# A nanobody against the hydrogenase maturation factor HypA

The target is HypA from Chlorobiales, a member of a family that helps deliver nickel to hydrogenases.

Target sequence: MSIAMSIVEIVTAKANEEHAEKINMIEIEIGSLAGVQREALEFCMESACKGTLADSAAVTIHELAALARCEECGYEFQPDFFFSRCSECGGFRVKIVQGKELKIRSINID

Starting nanobody: QVQLVESGGGLVQTGDSLRLSCAASGRDFFITMMGWFRQAPGKERELVAAIQWSSGSTYYADFAKGRFTISRDNAKNMLYLRMSSLKPEDTAVYYCAAPAFDLAEIDEDAGEYWGQGTQVTVSS

Backbone model:
């Protein structure tokens, strides 16, 4: 619930800055390493949007696959954990290039 | 922003047990997972153990398996590391780390937050 409430607060503040009367759509991007299930966030968003400018907004959630690059050998792979080790050399000097996202990609307003 | 504070380190003897704690505090954050790292003088920092915050799934370095247990208390935002059968080579500064979202700043990737470390010294 707290993630969904934070999203609604942010999009509402932005819509108010633009003097919008309604939020029609909220587009969200989550990385696979974020620890957030898409379906759970969808349910929480329905509740969080009630009584706000986003009441009845369509919520779209895009999941991004994780991508990591080993800083020791340069190998790129899909990590299972945020603190993953390189699947090629076994090192822990790994940079998460993608998959850490929790972002509001866009909103549609009137 | 998340603040991580470790405690429980100290000087112990070979064979002893020790429990490290890490308190996560702050306003409006969501922790994805937490982990313990250690760094001995002149060596690179290495993962000891990690735990997925919601599911409780654990991950251990080979040297830690069978001797160390990671656990957490979601309600208190506490991370623990129970270390048993300690050896001189376990001597290091132990760090708590957490990837977490600052919920006031959702338009950013998860940040990596680190504690200041707690010294564990295991004498012969």

The site on HypA joins a helix (Ile3 to Ile10), a stretch around Ala34, an aromatic loop (Phe81 to Phe83) and a segment running into a strand (Lys100 to Ile104). Numbering is sequential along each chain, not by antibody convention. All structures and binding effects here are computed and still need experimental testing. Each design is compared with the parent, the best design so far.

## The aromatic loop and the strand

Design 1 puts arginine in place of the binder's Tyr59, which rests on target Phe81, and asparagine in place of Asp107, which hydrogen-bonds to the backbone of target Ile104. After these substitutions, the binder is predicted to hold HypA about as tightly as the parent does. Both contacts survive, and Arg59 adds a salt bridge to target Asp80 with no evident net benefit. The parent stays.

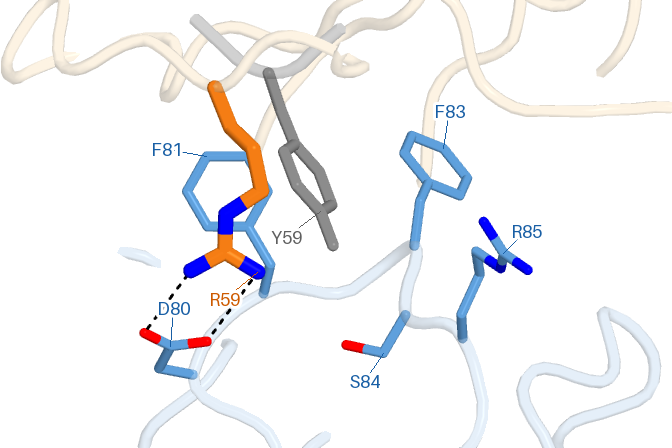
Arginine in place of Tyr59 near target Asp80 and Phe81, with the old side chain gray, the new one orange and target residues blue. Only one of the repeated predictions is pictured each time, with dashes for its possible hydrogen bonds; the discussion ignores those that don't recur across predictions.

Design 2 changes the same binder residues, with aspartate in place of Tyr59 and alanine in place of Asp107. Predicted affinity: worsened. Asp59 pairs with target Arg85, but Ala107 cannot make the side-chain hydrogen bond to the strand, a loss that may outweigh the new salt bridge.

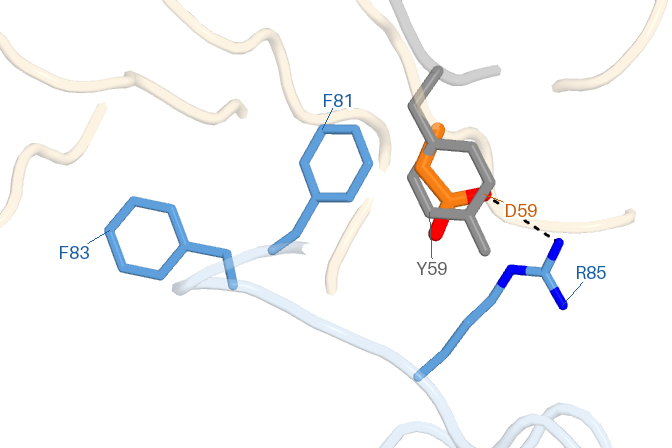
Aspartate in place of Tyr59, with target Phe81, Phe83 and Arg85.

Design 3 has tyrosine in place of the binder's Pro99, which sits against target Phe82 and Phe83, and alanine in place of Phe101, which touches target Ala34 and Lys100 to Leu102. With this pair, predicted binding gets much worse. No reliable bound arrangement emerges, so crowding at 99 and a cavity at 101 are only possible explanations.

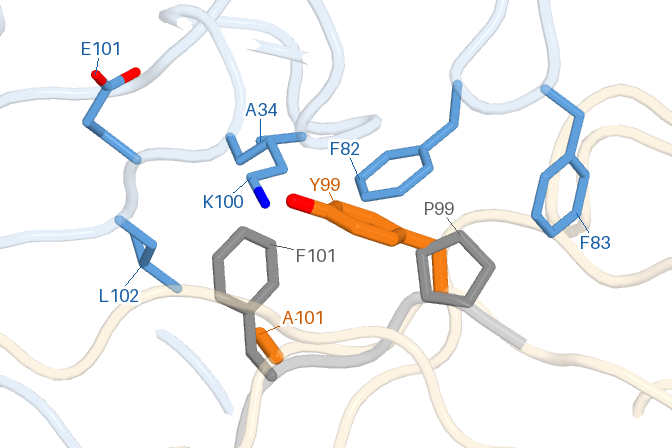
Tyrosine in place of Pro99 and alanine in place of Phe101, laid onto the parent's pose beside target Ala34, Phe82 and Leu102.

Design 4 places leucine at the binder's Asp107, the partner of target Ile104, and tyrosine at Ala110, whose backbone bonds to that of target Lys100. With the parent as the baseline, these substitutions sharply lower predicted affinity. The complex is too uncertain to read, though leucine lacks a polar side chain and tyrosine may need too much room.

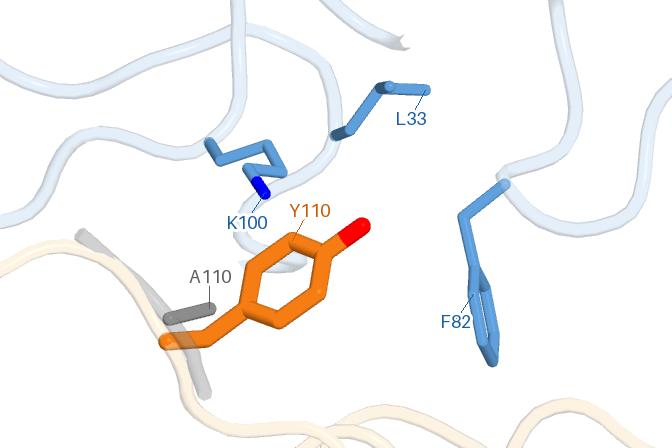
Tyrosine in place of Ala110, with target Leu33, Phe82 and Lys100.

Design 5 puts lysine in place of the binder's Thr32, which lies against target Ala34, and valine in place of Ala110, beside target Lys100. Introduced together, they are a major setback for predicted binding. Again the binder's placement is uncertain, leaving no contacts to explain the result. The starting design remains the parent.

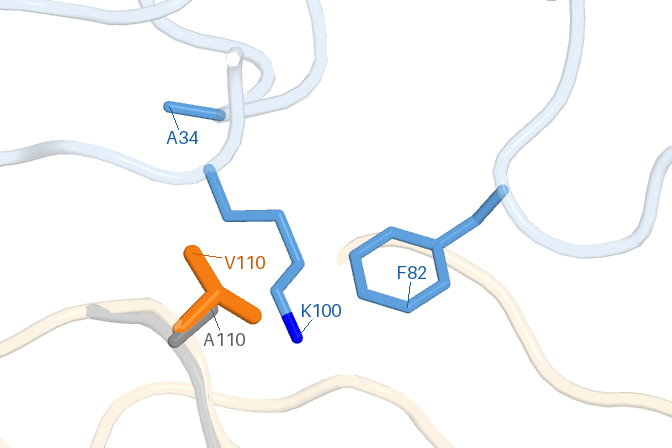
Valine in place of Ala110, with target Ala34, Phe82 and Lys100.

Design 6 has glutamate in place of the binder's Met33, which lies against target Phe81 to Phe83, and asparagine in place of Asp107, at target Ile104. After these substitutions, the binder is predicted to hold on more tightly than the parent. Glu33 keeps the ring contacts and hydrogen-bonds to the backbone of target Phe82 and Phe83. Since Asn107 simply preserves its bond, glutamate is the likelier contributor, though it is not tested alone. This becomes the parent.

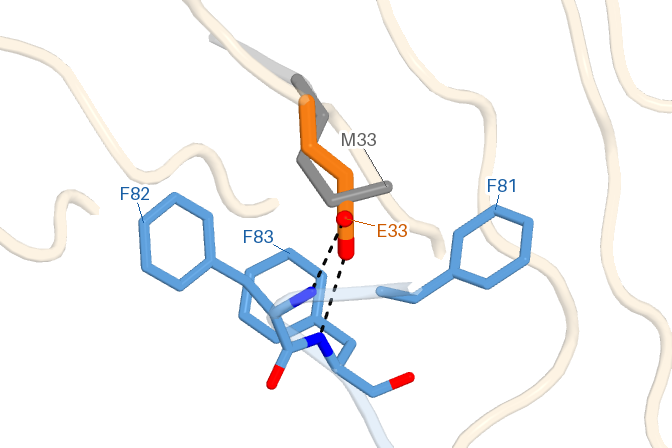
Glutamate in place of Met33, with target Phe81, Phe82 and Phe83.

## The helix and the strand beside it

Design 7 puts tyrosine in place of the binder's Phe101, between target Ala34 and Leu102, and leucine in place of Ile106, which touches target Ser6, Ile7, Ile10 and Leu102. Predicted affinity: improved. Tyr101 adds a hydrogen bond to the backbone of target Lys100, while Leu106 touches less of the helix but pairs its backbone with target Ile104. These bonds plausibly outweigh the one that binder Ala110 loses. Both substitutions carry forward.

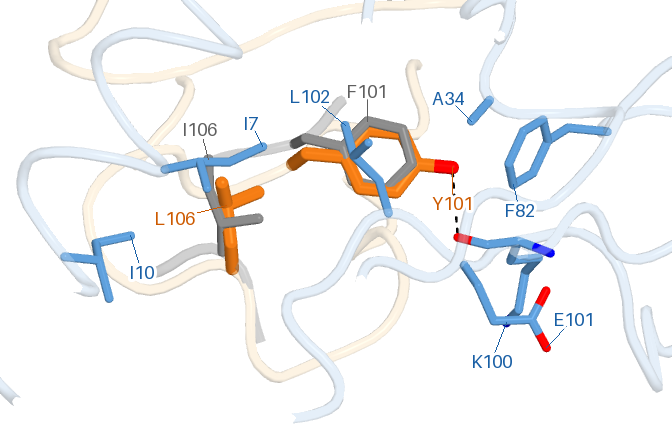
Tyrosine in place of Phe101 and leucine in place of Ile106, with target Ile10, Ala34, Lys100 and Leu102.

Design 8 has tyrosine in place of the binder's Leu103, which only grazes the helix, and methionine in place of Leu106, on target Ile10 and Leu102. Here, predicted binding gets much worse. Tyr103 lies on target Ser2, Ile3 and Ser6, and Met106 widens its reach while keeping the backbone bond. Binder Thr32 leaves target Phe82, but the contacts do not explain so large a drop.

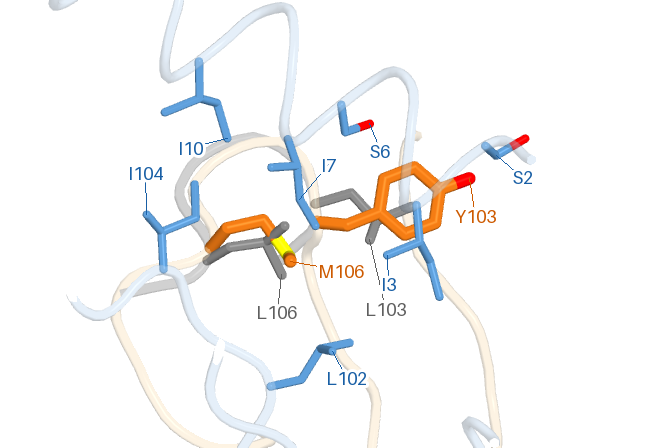
Tyrosine in place of Leu103 and methionine in place of Leu106, with target Ile3, Ser6, Ile10 and Leu102.

Design 9 puts tyrosine in place of the binder's Phe30, which touches target Ile3, Val36 and Leu102. It also has arginine in place of Ser57 and glutamine in place of Leu103, which just brush target Phe81 and the helix, respectively. Relative to the parent, the set raises predicted affinity. Tyr30 bonds to the backbone of target Ala34, Arg57 forms a salt bridge with target Asp80, and Gln103 bonds to target Ser6. Each finds a polar partner and any could contribute. All three carry forward.

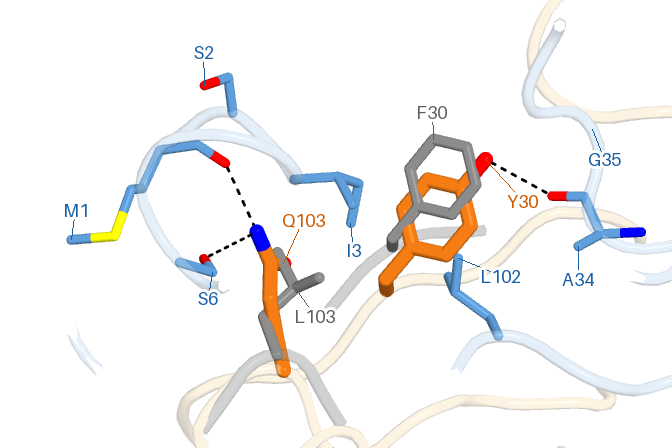
Tyrosine in place of Phe30 and glutamine in place of Leu103, with target Ile3, Ser6 and Ala34.

Design 10 has valine in place of the binder's Leu106, backbone-paired with target Ile104, and threonine in place of Asp109, which forms a salt bridge with target Lys103 but sits near target Glu101. Together they are a large setback for predicted binding. The pairing and salt bridge both disappear, as do binder Thr32's bonds to the backbone of target Leu33 and Ala34. Relieving the like-charge contact apparently cannot compensate.

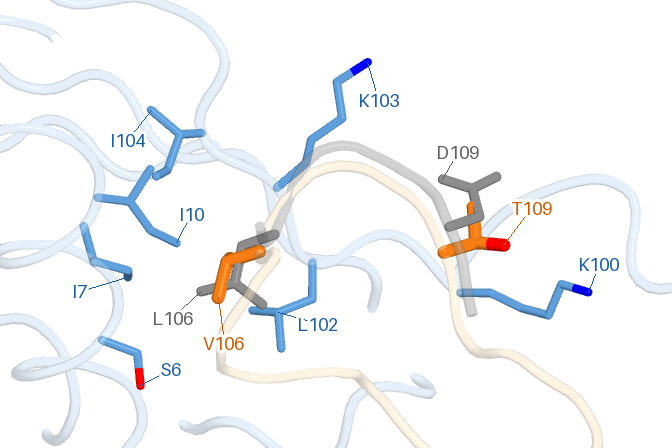
Valine in place of Leu106 and threonine in place of Asp109, with target Ile10, Lys100, Lys103 and Ile104.

## Around Phe81, Phe82 and Lys100

Design 11 puts arginine in place of the binder's Gly35 and glycine in place of Glu105, which lightly touch target Phe83 and Ile10, respectively. Leucine replaces Tyr59, which here contacts target Phe81 and hydrogen-bonds to target Arg85. After these substitutions, the binder is predicted to hold on far more loosely. Leu59 loses that bond, Gly105 has no lasting contact, and binder Glu33 stops resting on target Phe83. Arg35 hardly engages the rings and may disturb their seating.

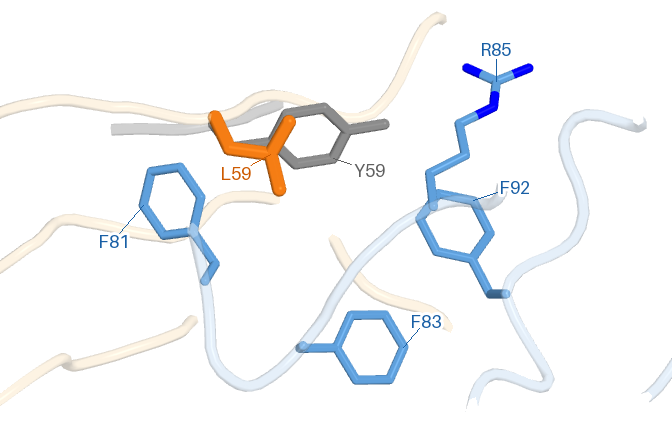
Leucine in place of Tyr59, with target Phe81, Phe83 and Arg85.

Design 12 has isoleucine in place of the binder's Leu106, paired with target Ile104, and tyrosine in place of Asp109, the partner of target Lys103. Predicted affinity: much worsened. Ile106 covers more helix and Tyr109 reaches target Phe82, but the polar contacts lost in design 10 vanish again. Extra packing seems a poor exchange for them.

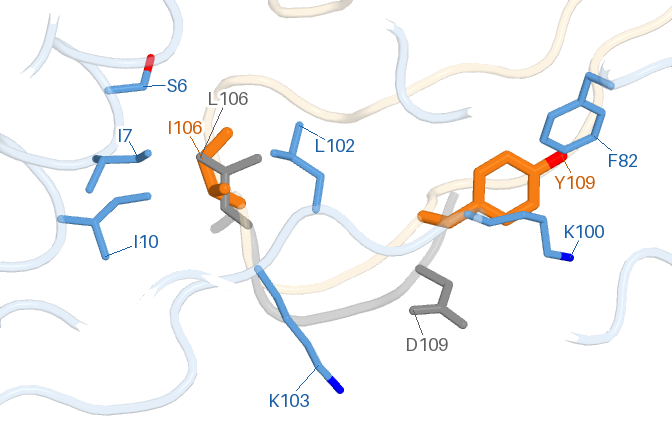
Isoleucine in place of Leu106 and tyrosine in place of Asp109, with target Ile10, Phe82, Lys100 and Lys103.

Design 13 puts isoleucine in place of the binder's Pro99, against target Phe82 and Phe83, and proline in place of Ala110, which touches target Phe82 and bonds to the backbone of target Lys100. With this pair, predicted binding gets better. Ile99 keeps the ring contacts, and Pro110 trades the backbone bond for packing against Lys100. Binder Asp109 gains a salt bridge to that lysine and is no longer close to target Glu101. A snugger, stiffer CDR3 with better charge pairing could explain the gain. This is the new parent.

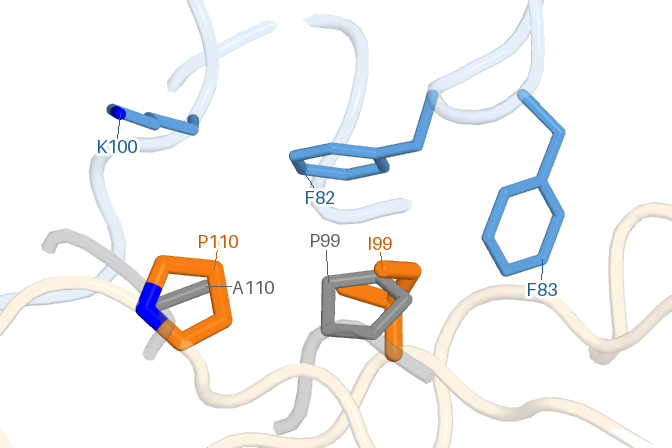
Isoleucine in place of Pro99 and proline in place of Ala110, with target Phe82, Phe83 and Lys100.

## From the helix across Ala34 to the aromatic loop

Design 14 has leucine in place of both the binder's Ile99, on target Phe82 and Phe83, and Gln103, which hydrogen-bonds to target Ser6 and the backbone of target Ser2. Against the parent, this lowers predicted affinity. Leu99 touches the same rings, but Leu103 keeps only target Ile3, and binder Tyr30 loses its bond to target Ala34. The missing hydrogen bonds are a likely cost.

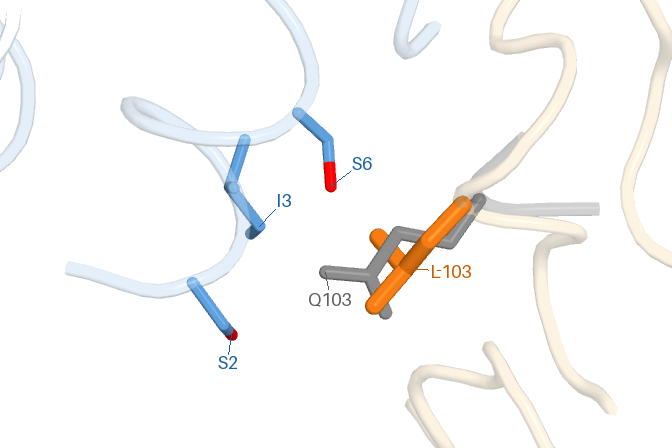
Leucine in place of Gln103, with target Ser2, Ile3 and Ser6.

Design 15 puts serine in place of the binder's Glu33, bonded to the aromatic loop's backbone, and isoleucine in place of Leu106, paired with target Ile104. These substitutions are a severe setback for predicted binding. Ser33 appears too short to reach its partners, and Ile106 again lacks the backbone pairing, although binder Asn107 bonds to target Ile104.

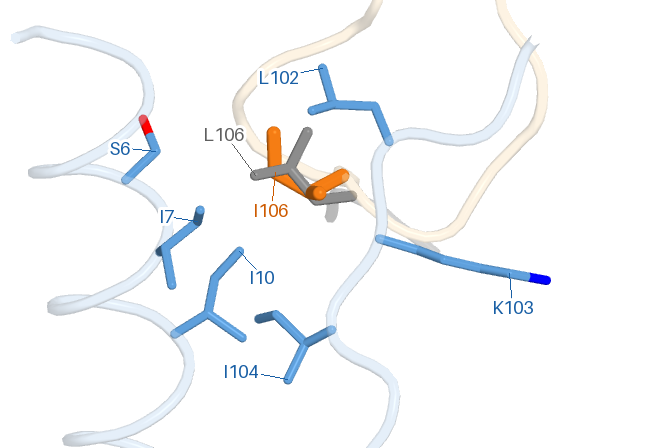
Isoleucine in place of Leu106, with target Ile10, Leu102 and Ile104.

Design 16 has methionine in place of the binder's Tyr101, which touches target Ala34, Lys100 and Leu102, and isoleucine in place of Leu106, beside target Ile10 and Ile104. After this change, the binder is predicted to hold on much more loosely. Met101 retains only target Leu102, and both positions lose their bonds to the target backbone. Binder Tyr30 also loses contacts, suggesting that the ring at 101 supports its neighbors.

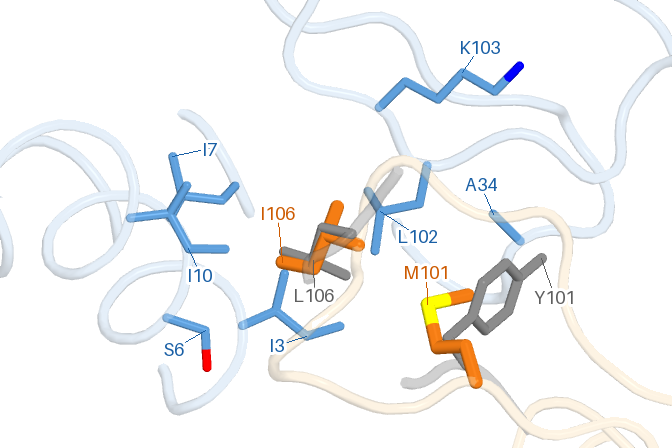
Methionine in place of Tyr101 and isoleucine in place of Leu106, with target Ile10, Ala34 and Leu102.

Design 17 puts lysine in place of the binder's Tyr30, which touches target Ile3, Val36 and Leu102 and bonds to the backbone of target Ala34 and Gly35. Phenylalanine replaces the binder's own Gly35, near target Phe83. Predicted affinity: greatly worsened. Phe35 reaches target Phe81 and Phe83, but Lys30 keeps only target Ile3, and binder Thr32 loses its hydrogen bonds. A charged, flexible chain probably suits this nonpolar patch poorly.

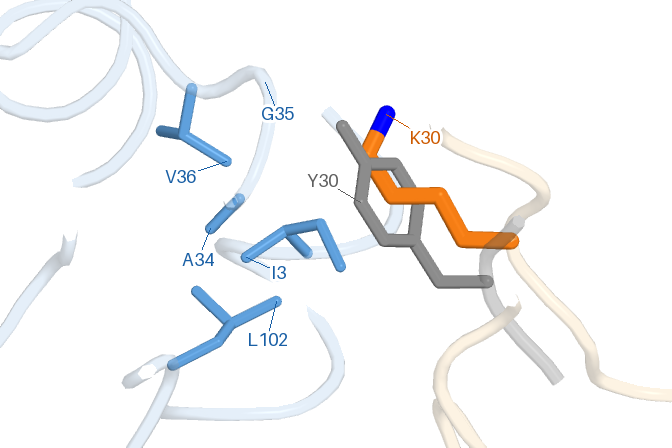
Lysine in place of Tyr30, with target Ile3, Ala34, Val36 and Leu102.

Design 18 has leucine in place of the binder's Thr32, bonded to the backbone of target Leu33 and Ala34, and glutamate in place of Ile99, on target Phe82 and Phe83. Here, predicted binding gets far worse. Leu32 has no hydroxyl to offer, and binder Tyr30's bonds go too. Glu99 pairs with target Lys100 but leaves Phe83, and a charge beside these rings may be costly.

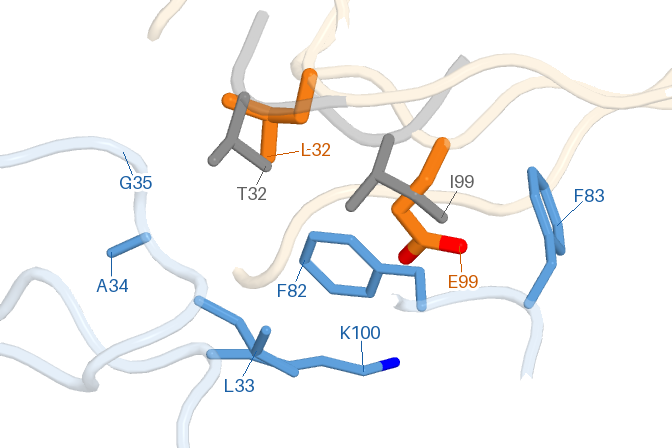
Leucine in place of Thr32 and glutamate in place of Ile99, with target Ala34, Phe82, Phe83 and Lys100.

Design 19 puts asparagine in place of the binder's Glu33, bonded to the aromatic loop, and phenylalanine in place of Pro110, against target Phe82 and Lys100. With the parent as the baseline, the pair steeply lowers predicted affinity. The shorter Asn33 only skims the loop. Phe110 reaches target Ala34 and Leu102, and its bulk may shift CDR3, since binder Leu106 loses its strand pairing.

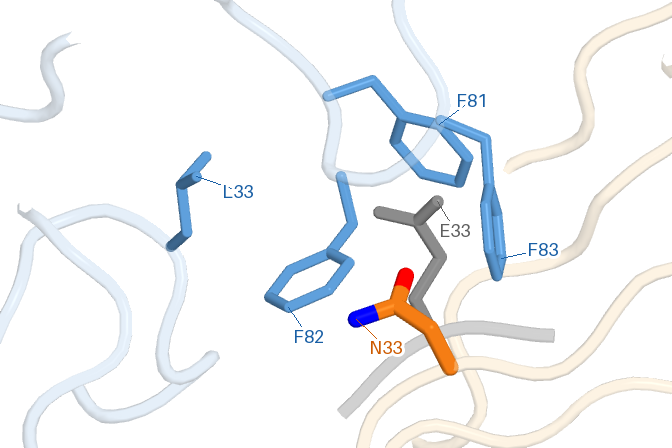
Asparagine in place of Glu33, with target Leu33 and Phe81 to Phe83.

## What HypA asks of a binder

Design 13 is the best overall, combining the substitutions of designs 6, 7, 9 and 13. It is predicted to bind far better than the starting nanobody, with a confidently modelled interface.

Final sequence: QVQLVESGGGLVQTGDSLRLSCAASGRDFYITEMGWFRQAPGKERELVAAIQWSSGRTYYADFAKGRFTISRDNAKNMLYLRMSSLKPEDTAVYYCAAIAYDQAELNEDPGEYWGQGTQVTVSS

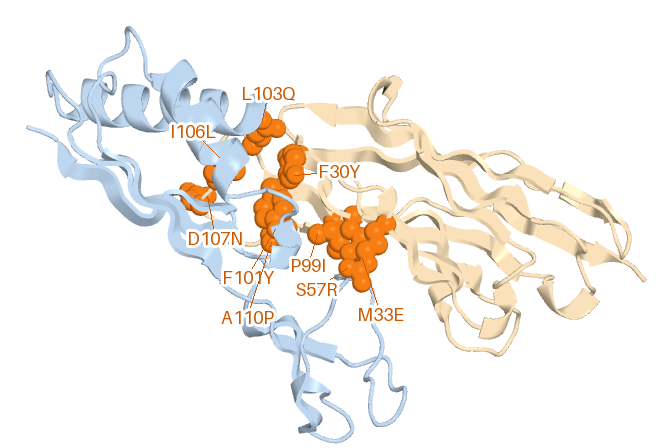
The final complex, with the target pale blue, the binder pale orange and side chains that differ from the start as orange spheres.

The predictions favor nonpolar packing combined with hydrogen bonds to HypA's exposed backbone. At the aromatic loop, they favor a binder with glutamate at 33, long enough to reach that backbone, and compact nonpolar side chains in Ile99 and Pro110, while framework Phe37 and Leu47 support target Phe83. Around target Ala34 and Leu102, they favor the binder's Tyr30, Thr32 and Tyr101, each able to pack and hydrogen-bond. Along the helix and strand, they favor polar Gln103 and a leucine at 106 whose backbone pairs with target Ile104. At the edges, binder Arg57 and Asp109 complement target Asp80 and Lys100.

The predictions argue against short side chains at binder position 33, bulk at 35, aromatic rings at 110, losing the ring at 30 or 101, and exchanging established polar contacts for more packing. Because every design changes several residues, these preferences are inferred from combinations, and no single substitution's effect is established.